The binding site on this target, a DUF4242 domain-containing protein from Actinophytocola sp., is largely made of loops rich in leucine, valine and proline, next to tryptophans on strands. The chemical problem is to cover that uneven, greasy surface without stranding its backbone groups and scattered polar side chains away from water.

Target sequence: MGGHGEREIGTPVGISPLLTQSRSGHTSDVDKHFIIDWTLPPSPLVDLHAAHRAIDEAGRRLTAEGEQVRCVYSTYAPSQHRWICLFAAASEDAVRKVHEIAQLPVPRIVAAIDLSLGDRQPT

Starting design, an 87-residue minibinder: MSKLERLAMQAVFYLAIAEDASEEKLRRVVRKTLETFLELVDDEEDKEKVRRLMEKLDNAKSKEEIVKVLIEVIYLLYEAVKRERAQ

The two are predicted to dock like this:
């Protein structure tokens, strides 16, 4: 094979075993993850339960319309005034749309890997 | 949650991200907040306070001045929400 060629050829034919023929059925449906981290001024005007509900409802709406996005985890640290959300979504744009629907500003959205949820494979 | 309560909460959230927003985006958001507030208030004294803040916004020359206007808007919204809840 040679001589000419290792350069042009990307010749890998070896399919090994066949281990997984059905993996392609997933295409790129694996959700990506994103973190949002709010530092909020302490204020009686902020109703975080209502804000969380609006975010959650927006995610369900977009998912029903075919754009996968949901808030997987939402937690607030009162002593530091921090509201942290983890989203599982097809894209950062989906997370941005959730905030627009919920009538919240679009904060900085950070791509993330969720180490804990990946270990909870039930069946 | 009433429309006024939602506007007030939104304003606090805008303050939380103001450091990351551009001056132009923050001005646009604060203007829209004030315009919505003007539509929601019934009291002429409150309308005049809102109009005065719109003039302050128009005259703001820096992001820091726009943030100060936003803080004043939040205080005015807080007072308006308190009156609405007392009814």
């Amino acid at each position: 094979m040679g001589g000419h060629g290792e350069r042009e050829i990307g010749t890998p034919v070896g399919i090994s075993p066949l281990l997984t023929q059905s993996r392609s059925g997933h295409t790129s449906d694996v959700d990506k993850h994103f973190i949002i981290d709010w530092t909020l001024p302490p204020s009686p005007l902020v109703d975080l339960h209502a804000a969380h509900r609006a975010i959650d409802e927006a995610g369900r709406r977009l998912t029903a319309e075919g754009e996968q996005v949901r808030c997987v985890y939402s937690t607030y640290a009162p002593s530091q005034h921090r509201w942290i959300c983890l989203f599982a979504a097809a894209s950062e744009d989906a997370v941005r749309k959730v905030h627009e629907i919920a009538q919240l500003p679009v904060p900085r959205i950070v791509a993330a890997i969720d180490l804990s949820l990946g270990d909870r494979q039930p069946t | 949650m009433s429309k006024l309560e939602r506007l007030a909460m939104q304003a606090v959230f805008y303050l939380a991200i103001a450091e990351d927003a551009s001056e132009e985006k923050l001005r646009r958001v604060v203007r829209k907040t004030l315009e919505t507030f003007l539509e929601l208030v019934d009291d002429e004294e409150d309308k005049e306070k809102v109009r005065r803040l719109m003039e302050k916004l128009d005259n703001a020359k820096s992001k820091e001045e726009i943030v100060k206007v936003l803080i004043e808007v939040i205080y005015l919204l807080y007072e308006a929400v308190k009156r609405e809840r007392a009814q």

The binder meets the site mainly through helix 1, with support from helix 4. Each variant is made from the working design, the best so far, and compared with it. All structures, and all gains, losses or ties, are computed estimates rather than measurements.

## Variant 1

With A8N, F13L, D20T and R85K, the variant ranks far lower. It has no reliable pose, so explanations must be inferred from the old contacts. Binder Phe13 nestles among target Trp38, Leu40, Val46, Trp83, Leu104 and Pro105, a space leucine may underfill. Threonine also cannot keep binder Asp20's salt bridge to target Arg108.

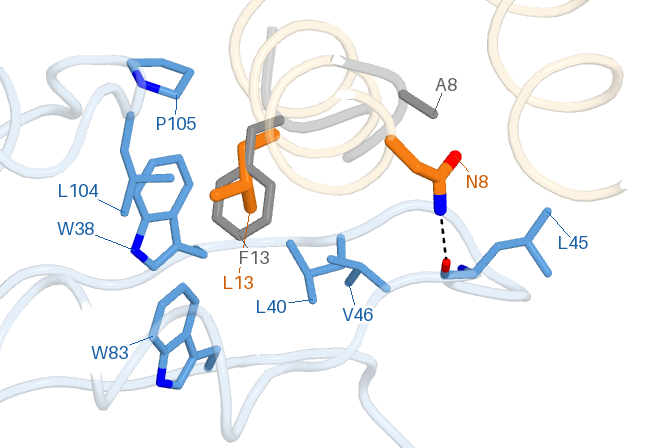
F13L and A8N, with old side chains gray and new ones orange, beside target residues in blue, including Trp38, Leu45 and Trp83. In every panel, a dashed line is a polar contact in that particular model; the text goes by what most predictions agree on, which may be fewer bonds.

## Variant 2

Y14V, A16N, I17V and D20E make the modelled interaction much weaker, leaving the binder's placement uncertain. In the working design, binder Tyr14 and Ile17 lie against target Pro105, and binder Ala16 against target Leu40. Smaller valines and a polar asparagine probably cover this nonpolar patch poorly.

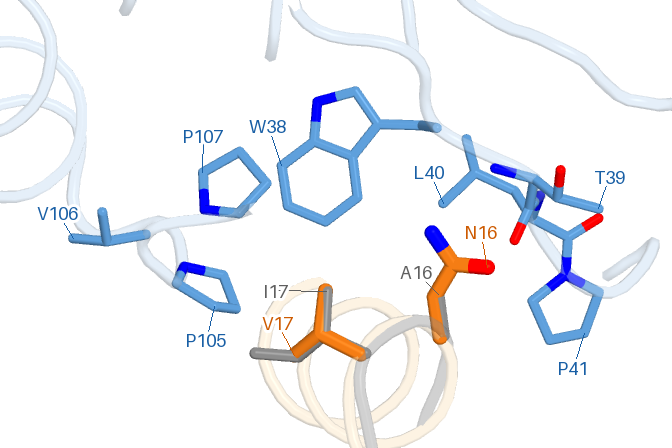
A16N and I17V, laid onto the earlier pose, near target Trp38, Leu40 and Pro105.

## Variant 3

The combination M1F, Y14L and I17V ranks lower. Binder Phe1 keeps methionine's contact with target Asp47 and adds Ala50, while binder Val17 still reaches target Trp38, Pro105 and Pro107. Binder Leu14, however, only grazes Pro105. Aromatic faces pack well against proline rings, so losing the tyrosine may outweigh the added contact.

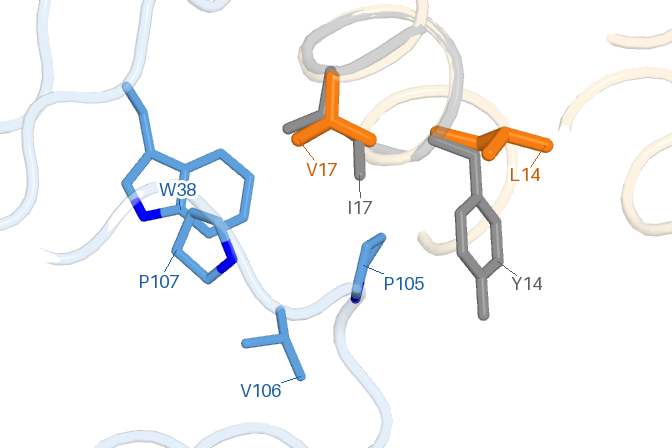
I17V and Y14L beside target Trp38, Pro105 and Pro107.

## Variant 4

After Y14F, I17M and I74V, the modelled interaction gets weaker. Binder Phe14 stays against target Pro105, and binder position 74 remains at the fringe of target Leu45. Binder Met17 keeps target Trp38 and Pro105 but loses Pro107, which suggests that the flexible chain fits less snugly than isoleucine, though the other replacements may contribute.

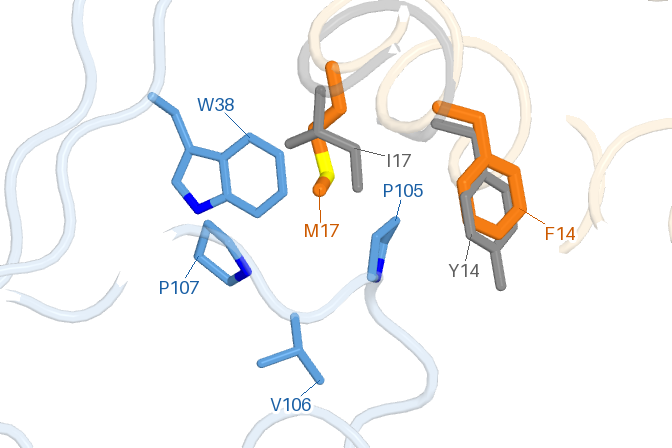
I17M and Y14F with target Trp38, Pro105 and Pro107.

## Variant 5

Y14F, I17R and Y78F rank far lower, and no dependable complex emerges. Arginine brings a charge to where binder Ile17 meets nonpolar target rings, perhaps at a high cost in lost hydration. Binder Tyr78, which covers target Pro44 and Leu45, loses its hydroxyl at the same time, as does Tyr14.

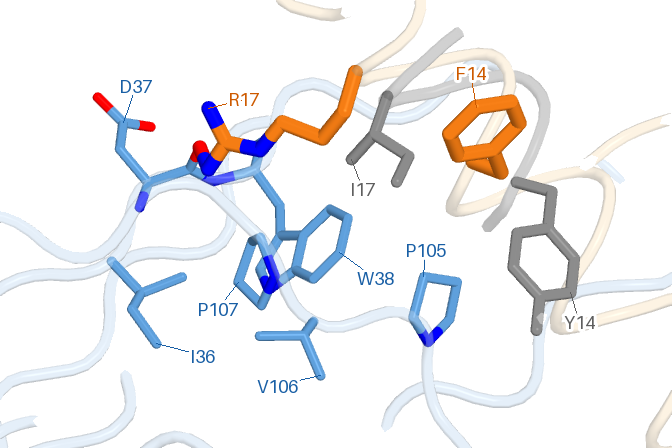
I17R and Y14F near target Asp37, Trp38 and Pro105.

## Variant 6

With F13V, Y14M, A16F and R85S, the modelled interaction is much weaker and its geometry unresolved. The binder loses its central ring at position 13 and gains one at 16, where a methyl group already reaches target Leu40. A cavity beside a crowded spot is a plausible result.

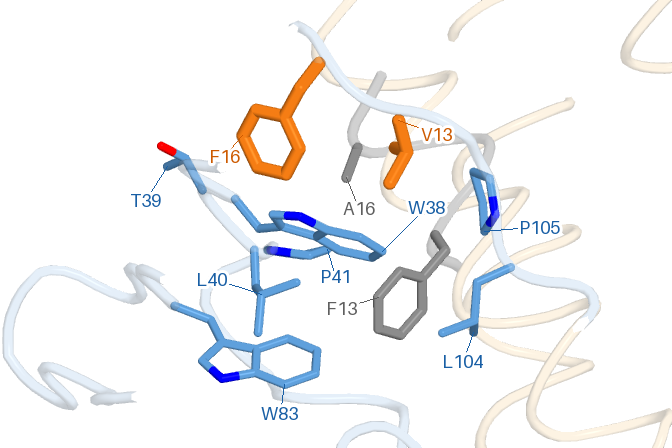
F13V and A16F among target Trp38, Leu40 and Trp83.

## Variant 7

The variant carrying R6E, Y14M, L15F and V81Q ranks far lower, without a trustworthy pose. Binder Arg6 and Leu15 only brush the target in the working design. Likelier costs are removing binder Tyr14's ring from target Pro105 and putting a polar amide where binder Val81 meets target Leu45.

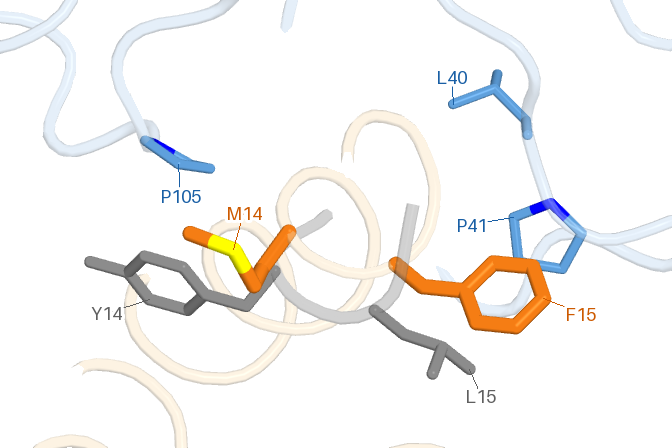
L15F and Y14M beside target Leu40, Pro41 and Pro105.

## Variant 8

R6H, A16D and R85A greatly weaken the modelled interaction, and the binder cannot be placed reliably. Both binder arginines are peripheral, so suspicion falls on position 16. A carboxylate pressed against target Leu40 would shed water without gaining a polar partner.

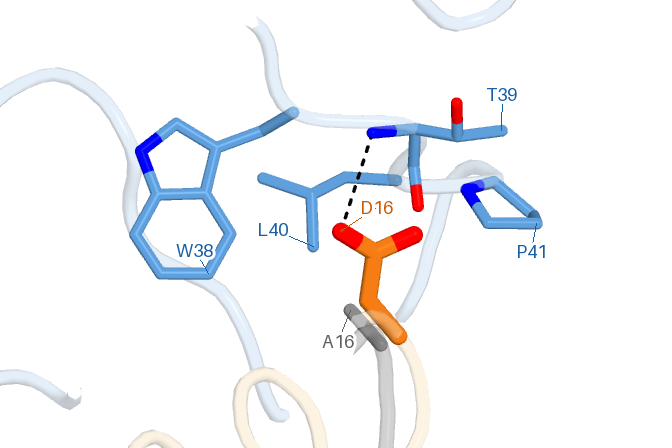
A16D near target Trp38, Thr39, Leu40 and Pro41.

## Variant 9

Together, A8S, M9I, F13S and L15M rank far lower and yield no settled complex. Serine offers almost none of binder Phe13's hydrophobic surface. Isoleucine, which branches close to the backbone, may also be unable to follow binder Met9's path along target Val46 and Asp47.

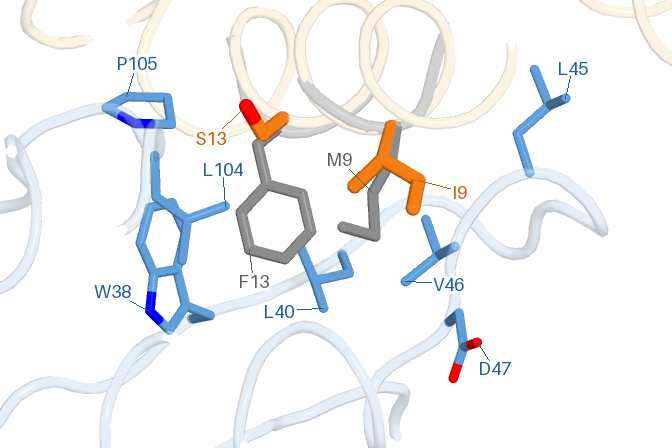
F13S and M9I, laid onto the earlier pose, near target Trp38, Val46 and Asp47.

## Variant 10

Under R6N, M9F, Q10Y and Y78N, the modelled interaction becomes far weaker, with no clear binding mode. Binder Gln10 hydrogen-bonds to both the backbone and side chain of target Gln103, an arrangement tyrosine is unlikely to copy. Asparagine at binder position 78 would also offer little cover for target Pro44 and Leu45.

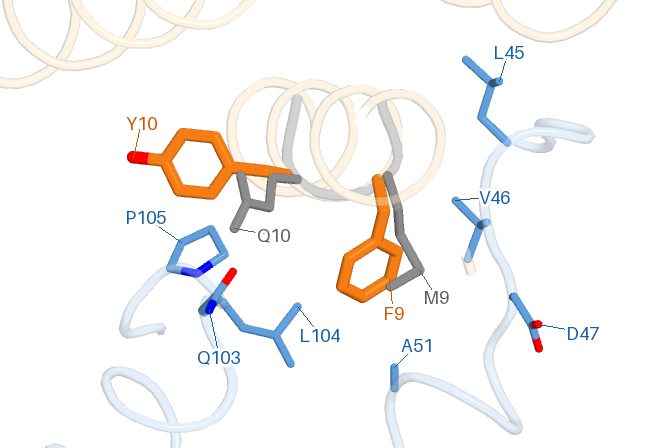
M9F and Q10Y, laid onto the earlier pose, by target Val46, Asp47 and Gln103.

## Variant 11

V12W, F13I and R85W place the variant far lower in rank, its pose in doubt. Binder Val12 tucks into the target loop formed by Pro41, Ser43, Leu45 and Val46. Tryptophan is probably too large for that recess, and the binder loses its Phe13 ring next door as well.

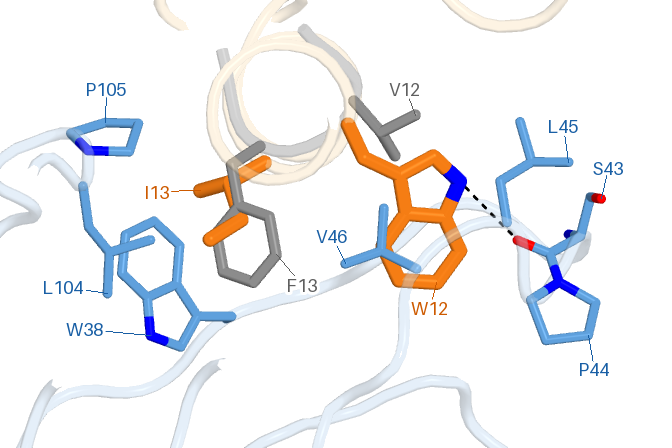
F13I and V12W with target Trp38, Ser43, Leu45 and Val46.

## Variant 12

M9I, V12I and Y14L give a much weaker modelled interaction and no credible pose. All the new side chains are hydrophobic, which points to shape as the difficulty. Binder Met9 and Val12 both touch target Val46, so new branching at one and an extra carbon at the other could crowd it.

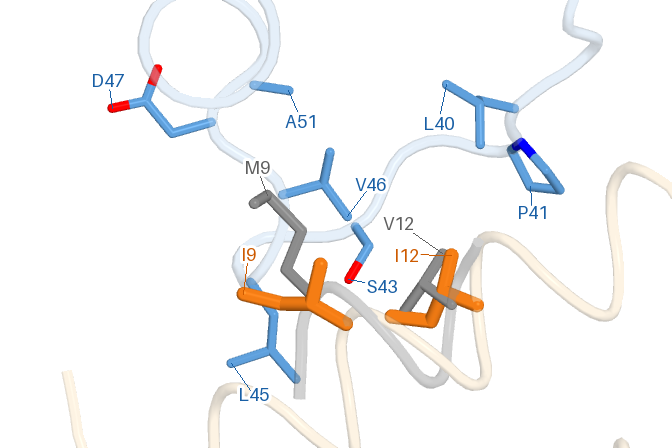
V12I and M9I beside target Pro41, Leu45, Val46 and Asp47.

## Variant 13

With R6N, F13Y and Y14M, the design ranks far lower and its docking is uncertain. Tyrosine preserves binder Phe13's ring but adds a hydroxyl in largely nonpolar surroundings. That may be costly, although the effect cannot be separated from the loss of binder Tyr14 against target Pro105.

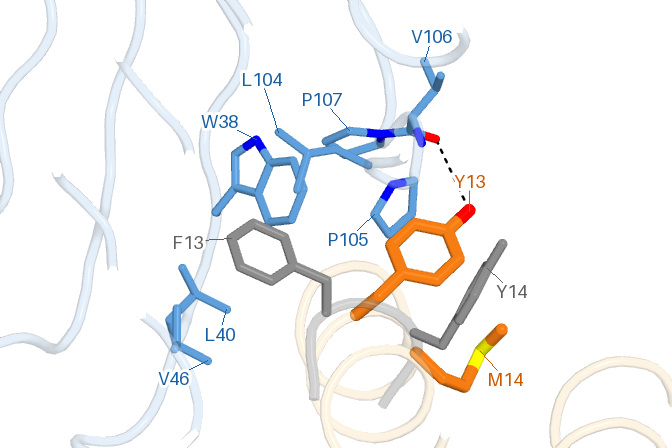
F13Y and Y14M near target Trp38, Leu104 and Pro105.

## Variant 14

A8P, Q10W, F13I and Y14T weaken the modelled interaction sharply, leaving no pose to interpret. Proline lacks the backbone hydrogen that a helix uses for bonding and may distort helix 1. The other replacements remove the binder side chains that engage target Gln103 through Pro105.

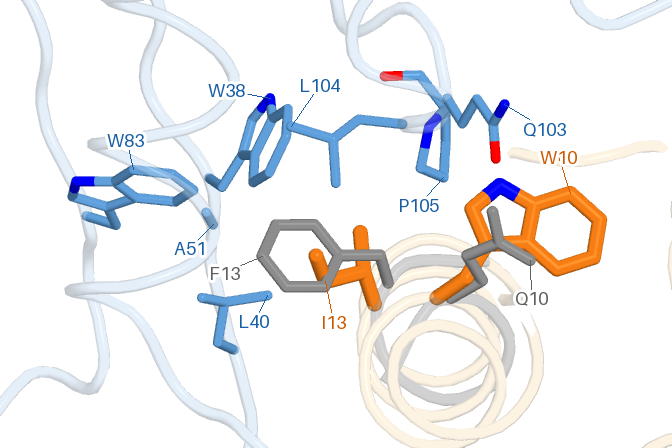
F13I and Q10W among target Trp38, Gln103, Leu104 and Pro105.

## Variant 15

With E19D, F37M and D46L, the variant ranks higher. These binder positions lie in helices 1, 2 and 3, respectively, and none holds a steady contact with the target before or after. The contacts therefore do not explain the gain, though an effect on the binder's own fold is possible. All three replacements enter the working design.

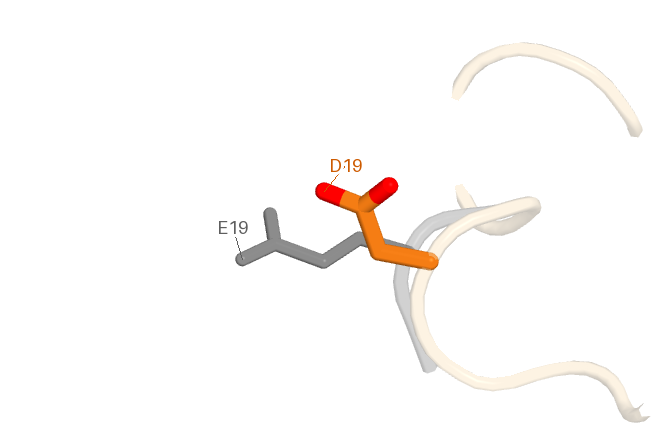
E19D on the binder, with no target residue close enough to draw.

## Variant 16

A8G, I17Q, R52E and Y78W make the modelled interaction stronger, and all four are carried forward. Binder Gln17 gives up isoleucine's contact with target Pro105 but still lies against Trp38, and it adds a hydrogen bond to the backbone of target Val106. Glutamine suits such a boundary because its methylenes can cover a ring while its amide pairs with an exposed loop backbone.

Binder Trp78 presents a broader ring to target Pro44 and Leu45, whereas binder Gly8 largely withdraws from Leu45 and position 52 stays off the interface. Elsewhere, binder Ala16 gains target Trp38 and binder Phe13 loses target Val46. The hydrogen bond and the larger ring are both plausible contributors, but neither is tested alone.

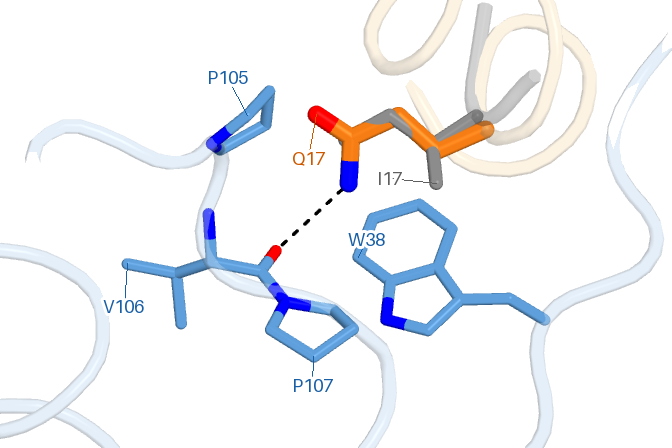
I17Q beside target Trp38, Pro105, Val106 and Pro107.

## Variant 17

The set A21M, S62N and W78Y ranks lower. Binder loop positions 21 and 62 make no lasting target contact in either form. The restored binder Tyr78 still covers target Pro44 and Leu45, and binder Phe13 regains target Val46. This suggests that tryptophan's broader face is useful, although replacements away from the interface can matter too.

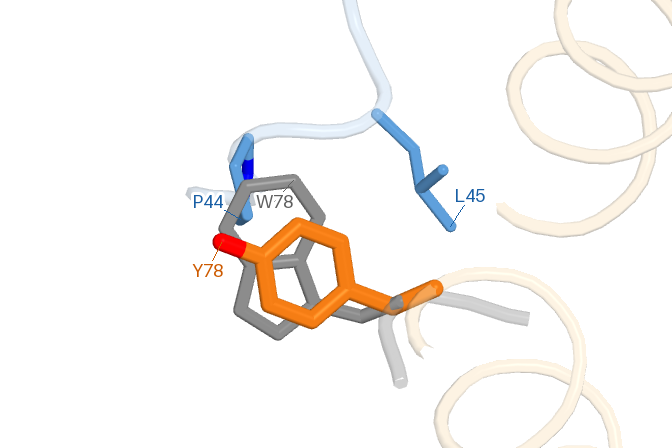
W78Y against target Pro44 and Leu45.

## Variant 18

After G8R, F13T and A16M, the modelled interaction is far weaker and lacks a dependable pose. Threonine probably underfills the space around binder Phe13. Meanwhile, long side chains replace small ones at binder position 8, near target Leu45, and position 16, against target Trp38 and Leu40, where they may not fit.

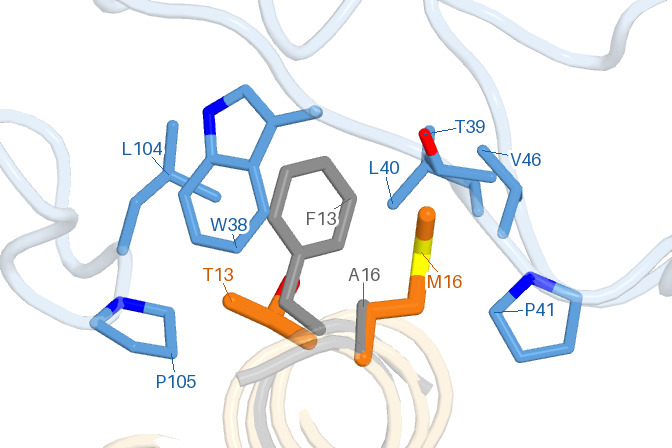
F13T and A16M, laid onto the earlier pose, near target Trp38, Leu40 and Pro105.

## Variant 19

G8A, M9I, I66L and W78Y rank far lower, with the binder's position unresolved. Ala8 and Tyr78 both occur in earlier working designs, and binder Ile66 has no steady target contact. The leading suspect is thus the loss of binder Met9, which now spans target Val46, Asp47 and Ala51. Every variant containing M9I falls steeply, though always alongside other replacements.

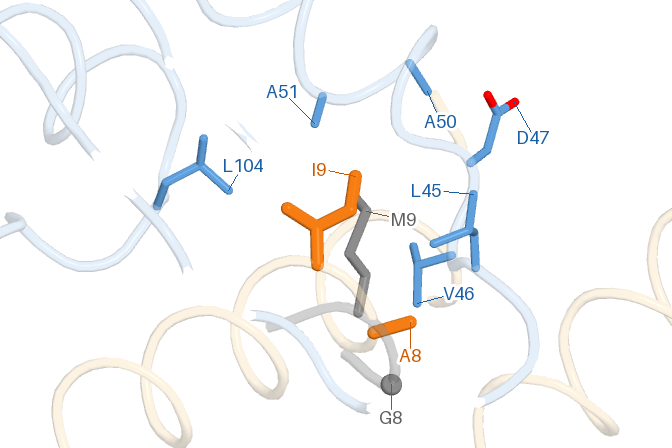
M9I and G8A beside target Leu45, Val46, Asp47 and Ala51.

## The resulting design

The best design overall is variant 16, which ranks far higher than the start and has a confidently predicted interface. It carries A8G, I17Q, E19D, F37M, D46L, R52E and Y78W.

Final sequence: MSKLERLGMQAVFYLAQADDASEEKLRRVVRKTLETMLELVDDEELKEKVRELMEKLDNAKSKEEIVKVLIEVIYLLWEAVKRERAQ

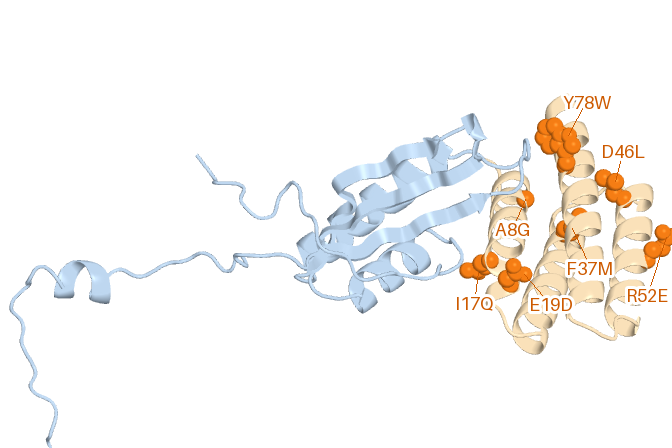
The whole final complex, with the target pale blue, the binder pale orange and side chains that differ from the start as orange spheres.

## What the target wants

The predictions favor a closely fitted, mostly hydrophobic face on binder helix 1. Phe13 is its centre, among target Trp38, Leu40, Trp83, Leu104 and Pro105. Around it, they favor unbranched Met9 along target Val46, compact Val12 in the neighbouring target loop, aromatic Tyr14 on target Pro105 and small Ala16 against target Trp38 and Leu40. On helix 4, a broad ring at position 78 and nonpolar Val81 cover target Leu45.

The favored polar contacts are neutral amides reaching the target backbone, from binder Gln10 to Gln103 and from binder Gln17 to Val106. The starting salt bridge to target Arg108 is not among the final contacts.

Because replacements always come in groups, each preference is an inference. Within that limit, the predictions favor keeping binder Phe13 and Tyr14, and avoiding branching at position 9, added bulk at 12 or 16, and charge at 16 or 17.